The binder covers a face of the target formed mostly by β-strands, where arginine, histidine and glutamate side chains lie among a few small hydrophobic ones. The target is a carboxypeptidase-like regulatory domain-containing protein from Paraburkholderia, possibly a single domain of it, and the binder is a nanobody (VHH). All structures and binding outcomes here come from computation, and none has been measured.

Target sequence: MNKYPLVLEFVGRTDAGNDYLADVPVTISDSHGKDLLSTKSDGPFMLVSLPHGRYVVTATYNGNTRHREVNITGTMHAHEIFAWPM

Starting binder sequence: QVQLQESGGGLVQAGGSLRLSCAVSGSISRIAETGWYRQAPGKQREFVASILRLGITVYRDSVKGRFTISRDNAKNTVYLQMNSLKPEDTAVYYCNAEVRASPGSPEYVDYWGQGTQVTVSS

Computed backbone of the complex, before any changes:
């Protein structure tokens, strides 16, 4: 079991399948809209440790922004794939 | 499994307003995000605004304060109120629904409408 409650994965969808992406801008906000983290991913995976609560994860690739509502609890792990057409 | 039908596009003068509608039908229970993208000629499709399953709204910075996204759950319809329109808002506007592929899956599937043209004259 990994020690991170949230795993983010970033891919581009091509005719030949999914390509892993790097340097994806990511913002994580709390339920009140306050930005808690703004960064770029190093590679196609980003491992996140957050307090219990609800969050919105925002990821952008080539001007196309995607969002995920996530609920972080102490006993659950979440995996979210962000995919963009290329 | 999800069908999207846009309406409300047209020609409007700069400073004017339009309201786009996206009627959503089919298997709506796994929709995580419904929203609007736009594509101008020669450019890539870009995010405009969305509303998440629990009602959180998100906007592209360049439209904040001018555009408002809303949802009428009784009609399964998502609206984009576009005020203070500028020539740079000219594009085909597409409704999009991002749907979790199955319960608990990290995978999502996109559904798109056919698009509606918005033209803002100067």
């Amino acid at each position: 079991m990994n020690k991170y409650p949230l795993v983010l994965e970033f891919v581009g969808r091509t005719d030949a399948g999914n390509d892993y992406l790097a340097d994806v801008p990511v913002t994580i906000s709390d339920s009140h809209g306050k930005d808690l983290l703004s960064t770029k991913s190093d590679g196609p995976f980003m491992l996140v440790s957050l307090p219990h609560g609800r969050y919105v994860v925002t990821a952008t690739y080539n001007g196309n922004t995607r969002h995920r509502e996530v609920n972080i609890t102490g006993t659950m792990h979440a995996h979210e794939i962000f995919a963009w057409p290329m | 499994q999800v069908q999207l039908q846009e309406s409300g596009g047209g020609l409007v003068q700069a400073g004017g307003s339009l309201r786009l509608s996206c009627a959503v039908s089919g298997s709506i229970s796994r929709i995580a995000e419904t929203g609007w993208y736009r594509q101008a000629p020669g450019k890539q499709r870009e995010f405009v605004a969305s509303i998440l399953r629990l009602g959180i709204t998100v906007y592209r910075d360049s439209v904040k304060g001018r555009f408002t996204i809303s949802r009428d759950n009784a009609k399964n319809t998502v609206y984009l109120q576009m005020n203070s329109l500028k020539p740079e808002d000219t594009a085909v506007y597409y409704c999009n629904a991002e749907v979790r592929a199955s319960p608990g899956s990290p995978e999502y599937v996109d559904y798109w409408g056919q698009g509606t043209q918005v033209t803002v004259s100067s």

Residues are numbered sequentially along each chain, without an antibody numbering scheme. In the starting model, the binder's CDR1, CDR2 and framework meet the target stretch from Asn64 to Glu69, while CDR3 reaches the target's Arg13, Arg66, Arg68 and His79 to Ile81. Each trial alters the binder and is compared with the current lead, initially the starting design.

## Trial 1: Y108W

Incorporating Y108W is predicted to reduce affinity. In CDR3, Tyr108 rests against the target's Arg68 and Glu80, hydrogen-bonds to Glu80, and bonds through its backbone to Arg13. Tryptophan lacks the hydroxyl and has a larger ring system, which may fit this space poorly. The variant cannot be placed reliably on the target, so its contacts are unknown. Tyr108 stays.

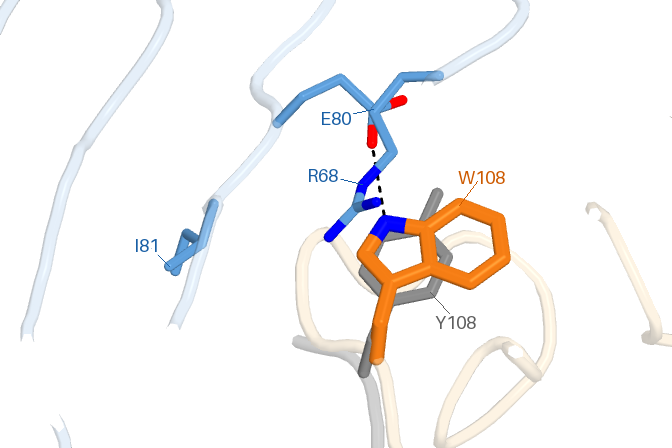
Y108W beside the target's Arg68, Glu80 and Ile81, with the old side chain in gray, the new one in orange and target residues in blue. Only one of the repeated predictions is pictured each time, with dashes for its possible hydrogen bonds; only those that persist from model to model count as bonds in the text.

## Trial 2: R53N/P106D

The modelled effect of R53N/P106D on binding, judged against the current lead, is a reduction. Arg53 in CDR2 hydrogen-bonds through its backbone to the target's Glu69. Pro106 in CDR3 lies against the target's His79 and Ile81 and shares a backbone hydrogen bond with Ile81. The variant has no dependable pose. Aspartate could be unwelcome near the target's Glu80, but the two changes cannot be separated, and neither is kept.

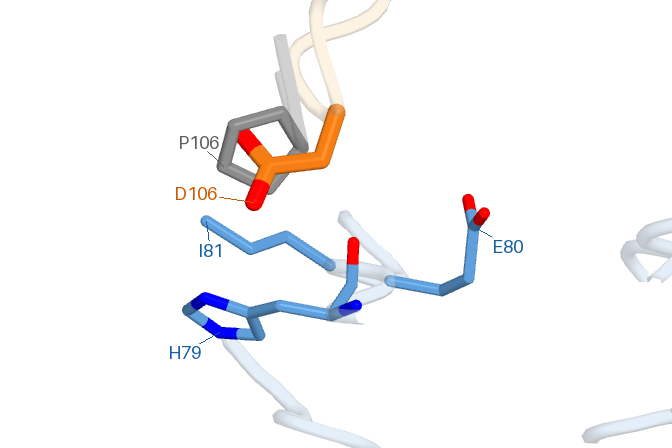
P106D near the target's His79, Glu80 and Ile81, with the variant laid onto the earlier design's pose.

## Trial 3: E98W

The binder is changed by E98W, and what follows in the prediction is a large impairment of binding. Glu98 in CDR3 lies along the target's Arg66 and forms salt bridges with Arg66 and Arg68. Tryptophan removes the charge and puts a rigid, bulky ring beside these arginines. Crowding is a plausible cause, although the pose is too uncertain to show it. The change is dropped.

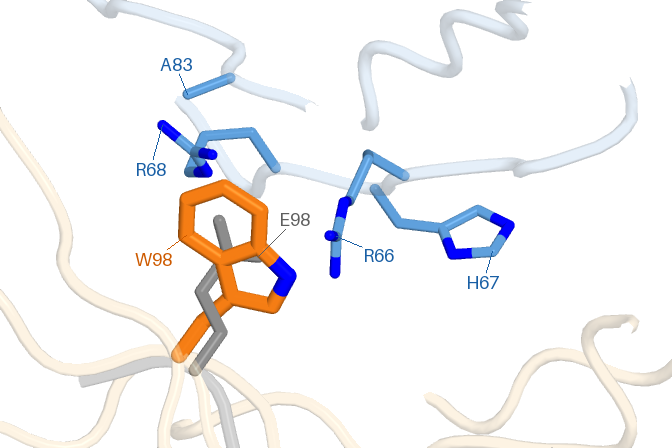
E98W with the target's Arg66, His67, Arg68 and Ala83.

## Trial 4: E98K

With E98K, predicted binding goes down. Lysine is flexible, but it brings a positive charge to the spot where glutamate pairs with the target's Arg66 and Arg68. Repulsion is the likely explanation, inferred from chemistry alone because no trustworthy pose emerges. The starting design remains the current lead.

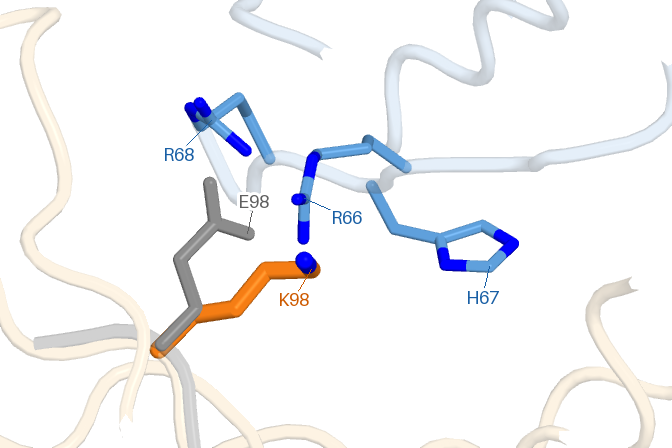
E98K near the target's Arg66, His67 and Arg68, with the variant laid onto the earlier design's pose.

## Trial 5: Y108L

Applied to the current lead, Y108L favors binding in the model. Leucine keeps only the contact with the target's Arg68, giving up tyrosine's interactions with Glu80 and Arg13. Elsewhere, the binder's Glu33 loses its hydrogen bond to the backbone of the target's His67, Leu52 leaves His67, and Glu98 no longer lies against Arg66.

These losses do not explain the gain. Together with Y108W, the result suggests that a smaller nonpolar side chain sits more easily beside Arg68 than an aromatic ring does. Y108L is carried forward.

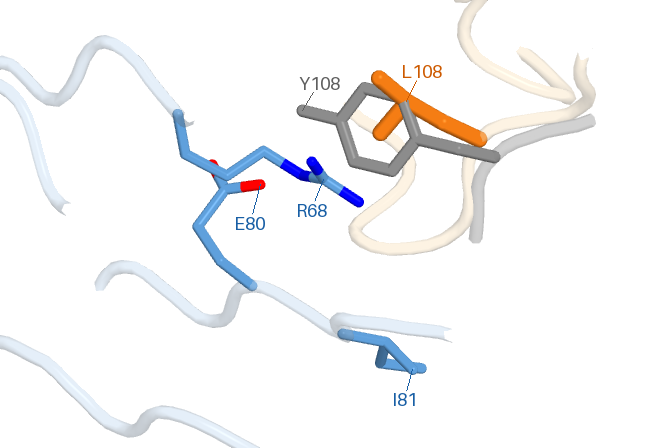
Y108L with the target's Arg68, Glu80 and Ile81.

## Trial 6: L54T

Incorporating L54T is expected to boost affinity. Leu54 in CDR2 touches the target's Glu69 and hydrogen-bonds to it through the backbone. Threonine preserves both interactions and adds a side-chain hydrogen bond, so the gain probably comes from offering the carboxylate a hydroxyl in place of a purely nonpolar neighbor.

The binder's Glu98 also settles back against the target's Arg66. The binder's Arg53 comes close to the target's Arg54, a pairing of like charges that is apparently tolerated. L54T joins the current lead.

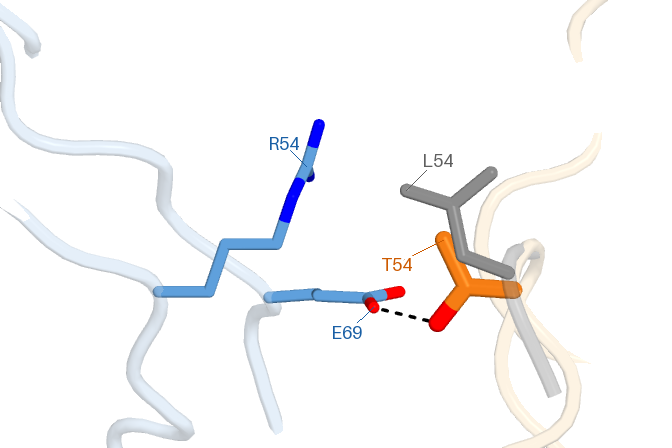
L54T with the target's Arg54 and Glu69.

## Trial 7: I56V/P106L

The computed effect of I56V/P106L on binding is a large reduction. Ile56 in CDR2 rests on the target's Val56, whereas the shorter valine only grazes that residue and Glu69. In CDR3, Leu106 still meets the target's Ile81 but loses proline's backbone hydrogen bond to it and the contact with His79.

The pose shifts. The binder's Leu52 leaves the target's Val56 and Glu69, while Phe47 gains contact with Thr65 and Asp110 a hydrogen bond to Asn64. Both altered sites loosen, so the decline cannot be assigned to either, and both changes are discarded.

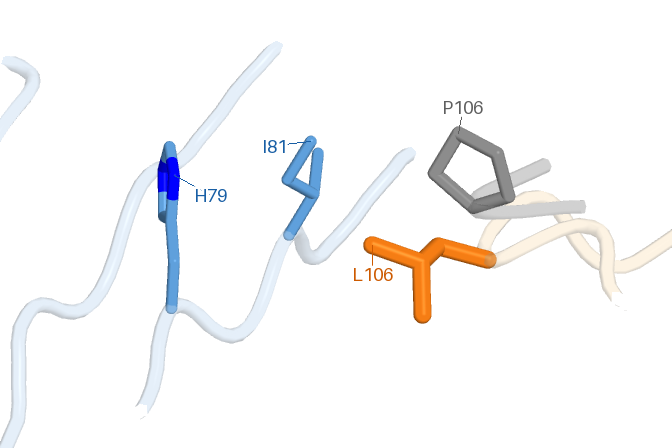
P106L near the target's His79 and Ile81, with the old binder laid onto the new pose.

## Trial 8: P106R

The binder is changed by P106R, and the predicted consequence is a severe impairment of binding. Arginine touches the target's His79 and hydrogen-bonds to its backbone, but both of proline's interactions with Ile81 disappear. Gains elsewhere, by the binder's Glu33 and Leu52 at the target's His67 and by Phe47 at Thr65, do not compensate. Proline's ring restricts the backbone, and it may hold CDR3 in the shape needed to pair with Ile81. Pro106 is retained.

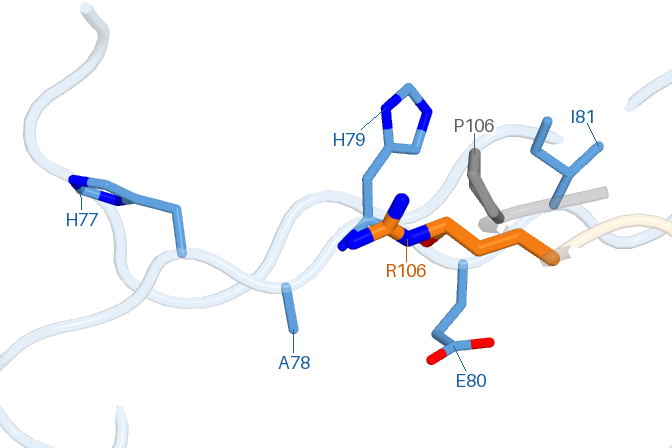
P106R with the target's His77, Ala78, His79, Glu80 and Ile81.

## Trial 9: P106T

With P106T, modelled binding falls steeply. The variant cannot be positioned with confidence, so the fate of the contacts with the target's His79 and Ile81 is unknown. Threonine is close to proline in size, which makes bulk alone an unlikely explanation. A need for proline's backbone constraint would fit all the replacements tried here. The current lead is unchanged.

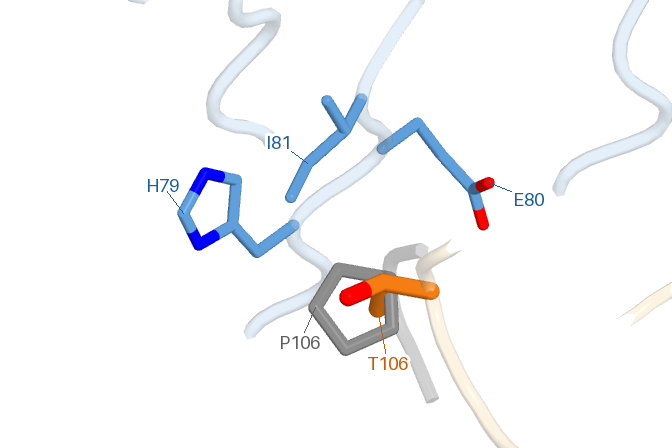
P106T with the target's His79, Glu80 and Ile81.

## Trial 10: V58D

Applied to the current lead, V58D is predicted to favor binding. Val58 in CDR2 simply leans against the target's His67. Aspartate keeps that contact and adds a hydrogen bond, as a carboxylate can with an imidazole ring, and this is a likely source of the gain.

Nearby, the binder's Glu33 recovers its bond to the His67 backbone. Framework residue Phe47 gains contact with the target's Thr65 and a backbone hydrogen bond to Asn64, although the binder's Ile56 leaves the target's Val56. V58D is carried forward.

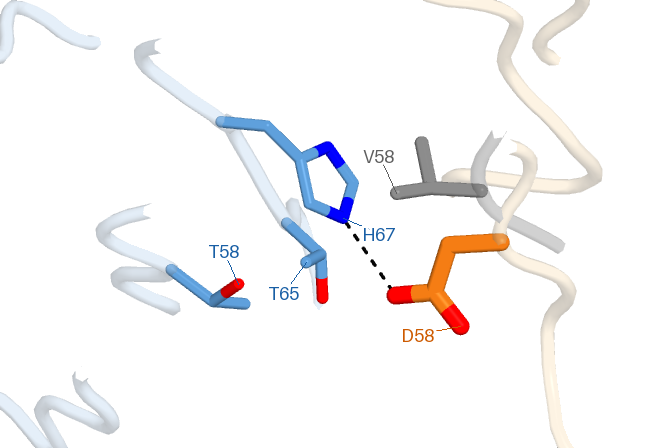
V58D with the target's Thr58, Thr65 and His67.

## Trial 11: T54I

Incorporating T54I is predicted to reduce affinity sharply. Isoleucine shares threonine's branched shape and still touches the target's Glu69, but it has no hydroxyl and the hydrogen bond is lost. The binder's Leu52 also loses contact with Glu69, and Arg53 loses its backbone bond to it. Since threonine outperforms both leucine and isoleucine, its hydroxyl seems to help secure CDR2 on this glutamate. Thr54 stays.

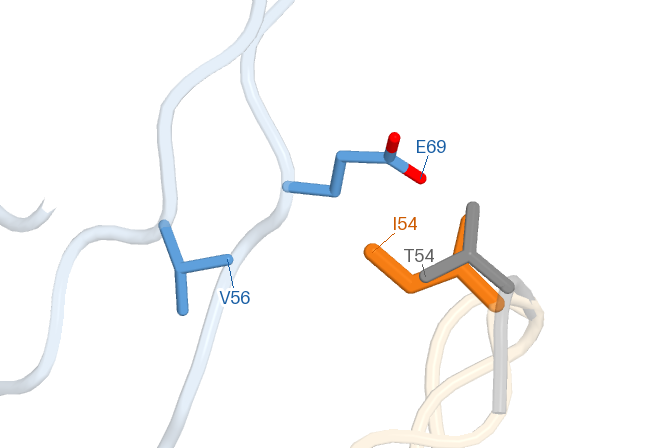
T54I with the target's Val56 and Glu69.

## Trial 12: E98F

Judged against the current lead, the expected effect of E98F on binding is a large reduction. Phenylalanine cannot form glutamate's salt bridges with the target's Arg66 and Arg68, and the model finds no reliable arrangement for the complex. Aromatic rings can stack on arginine, but the results for both phenylalanine and tryptophan suggest that this site does not accommodate one. The change is not kept.

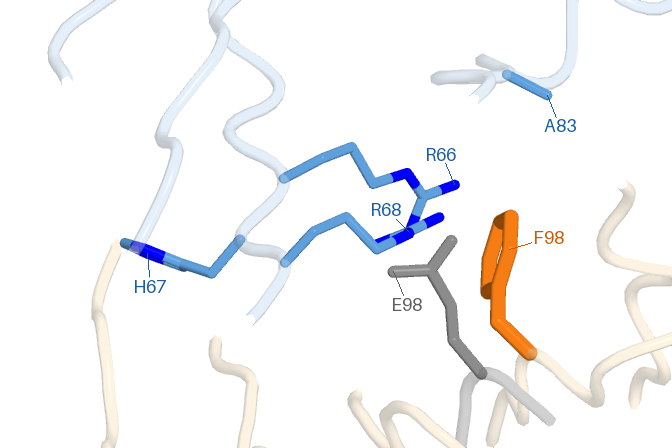
E98F with the target's Arg66, His67, Arg68 and Ala83.

## Trial 13: E107D

The binder is changed by E107D, with essentially no net effect on predicted binding. Glu107 in CDR3 forms a salt bridge with the target's Arg13. The shorter aspartate maintains it and also touches the target's Ile81. The length of the acidic side chain appears to matter little, and the current lead keeps Glu107.

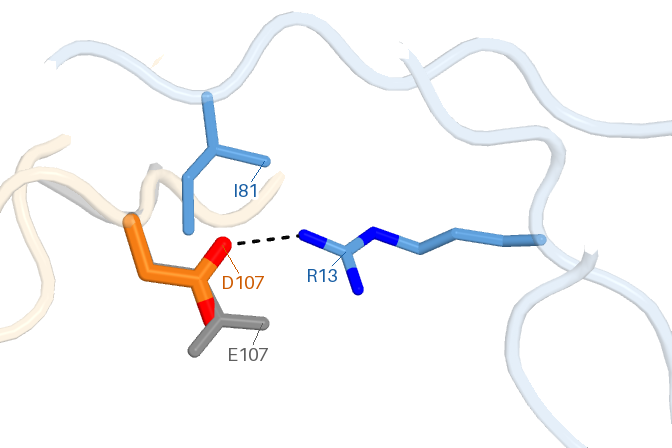
E107D with the target's Arg13 and Ile81.

## Trial 14: E98Q/E107L

With E98Q/E107L, computed binding goes up. Gln98 still lies against the target's Arg66, without the salt bridges to Arg66 and Arg68. Leu107 exchanges the salt bridge to the target's Arg13 for nonpolar contact with Ile81. The binder's Pro106 gains contact with the target's Glu80, and Phe47 loses its backbone bond to Asn64.

Neither change is tested alone, so the credit is shared, but the pair shows that these salt bridges are dispensable in the model. Glutamine keeps glutamate's size and polarity, which suggests that the earlier losses at position 98 reflect bulk or positive charge more than the missing acid. Both changes are carried forward.

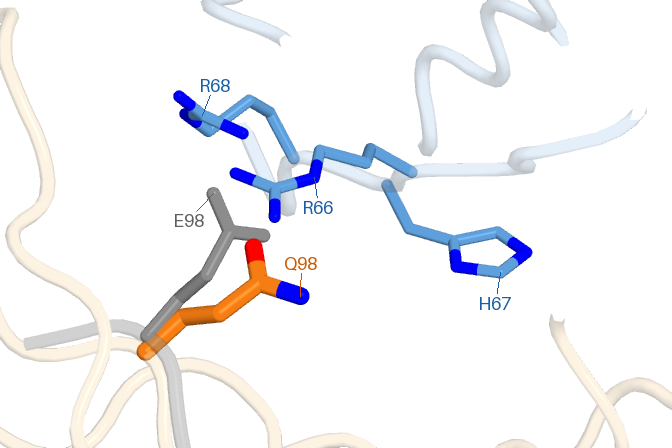
E98Q with the target's Arg66, His67 and Arg68.

## Trial 15: D58G

Applied to the current lead, D58G disfavors binding in the prediction. Without a side chain, Gly58 loses aspartate's hydrogen bond to the target's His67 and makes only marginal contact with it. The binder's Thr54 also loses its backbone bond to the target's Glu69. As with the comparison to valine, the result points to the value of a hydrogen-bonding partner for His67. Asp58 is retained.

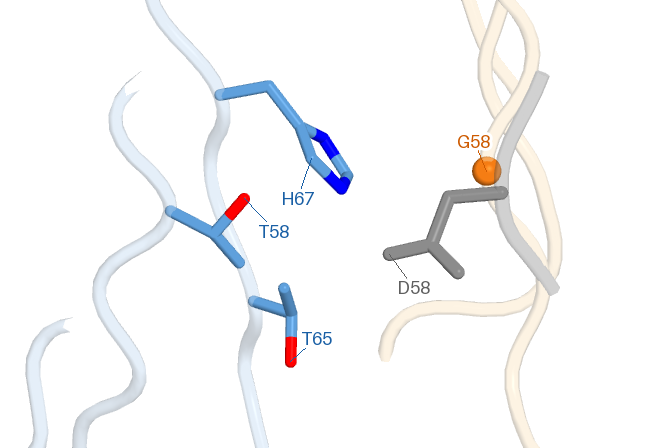
D58G with the target's Thr58, Thr65 and His67.

## Trial 16: L52F

Incorporating L52F is expected to lower affinity greatly. Leu52 in CDR2 sits against the target's His67 and Glu69, the residues that the binder's Asp58 and Thr54 engage. A larger, flat ring may crowd this arrangement, though the variant's pose is too uncertain to confirm that. Leu52 stays.

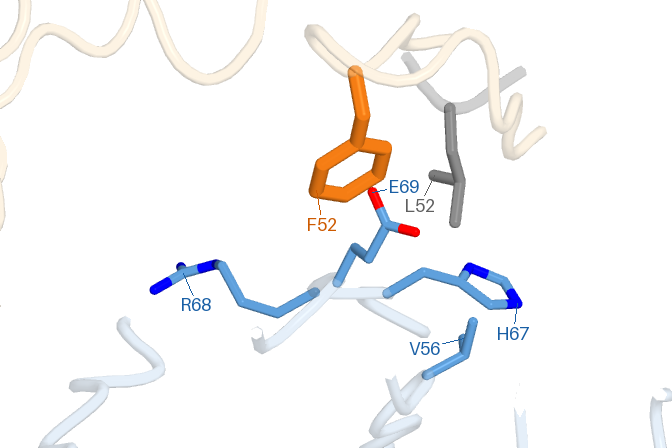
L52F with the target's Val56, His67, Arg68 and Glu69.

## The resulting design

The best design overall comes from trial 14 and carries L54T/V58D/E98Q/E107L/Y108L. It is predicted to bind far better than the starting design, and its interface is modelled with confidence.

Final binder sequence: QVQLQESGGGLVQAGGSLRLSCAVSGSISRIAETGWYRQAPGKQREFVASILRTGITDYRDSVKGRFTISRDNAKNTVYLQMNSLKPEDTAVYYCNAQVRASPGSPLLVDYWGQGTQVTVSS

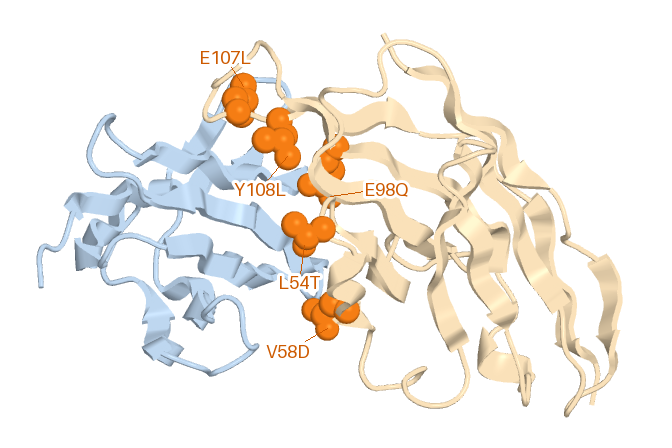
The whole final complex, with the target in pale blue, the binder in pale orange and the side chains that differ from the start as orange spheres.

## What the target favors

Along the target's His67 and Glu69, the predictions favor short hydrogen-bonding side chains: aspartate at binder position 58 for His67 and threonine at 54 for Glu69, with leucine at 52 touching both. The binder's Glu33 also bonds to His67, and framework residues Tyr37 and Phe47 cover the target's Asn64 and Thr65, though none of these three is varied.

In CDR3, the predictions favor proline at 106, paired with the backbone of the target's Ile81, and leucine at 108 against Arg68. Position 98 appears to suit a slender polar side chain beside the target's Arg66, and glutamine there does well in combination with leucine at 107 against Ile81. Salt bridges remain from the binder's Arg100 to the target's Glu80 and from Asp110 to Arg66, but not every target arginine needs an acidic partner.

The predictions argue against aromatic rings at binder positions 52 and 98, tryptophan at 108, lysine at 98, nonpolar side chains at 54, valine or glycine at 58, and replacing Pro106.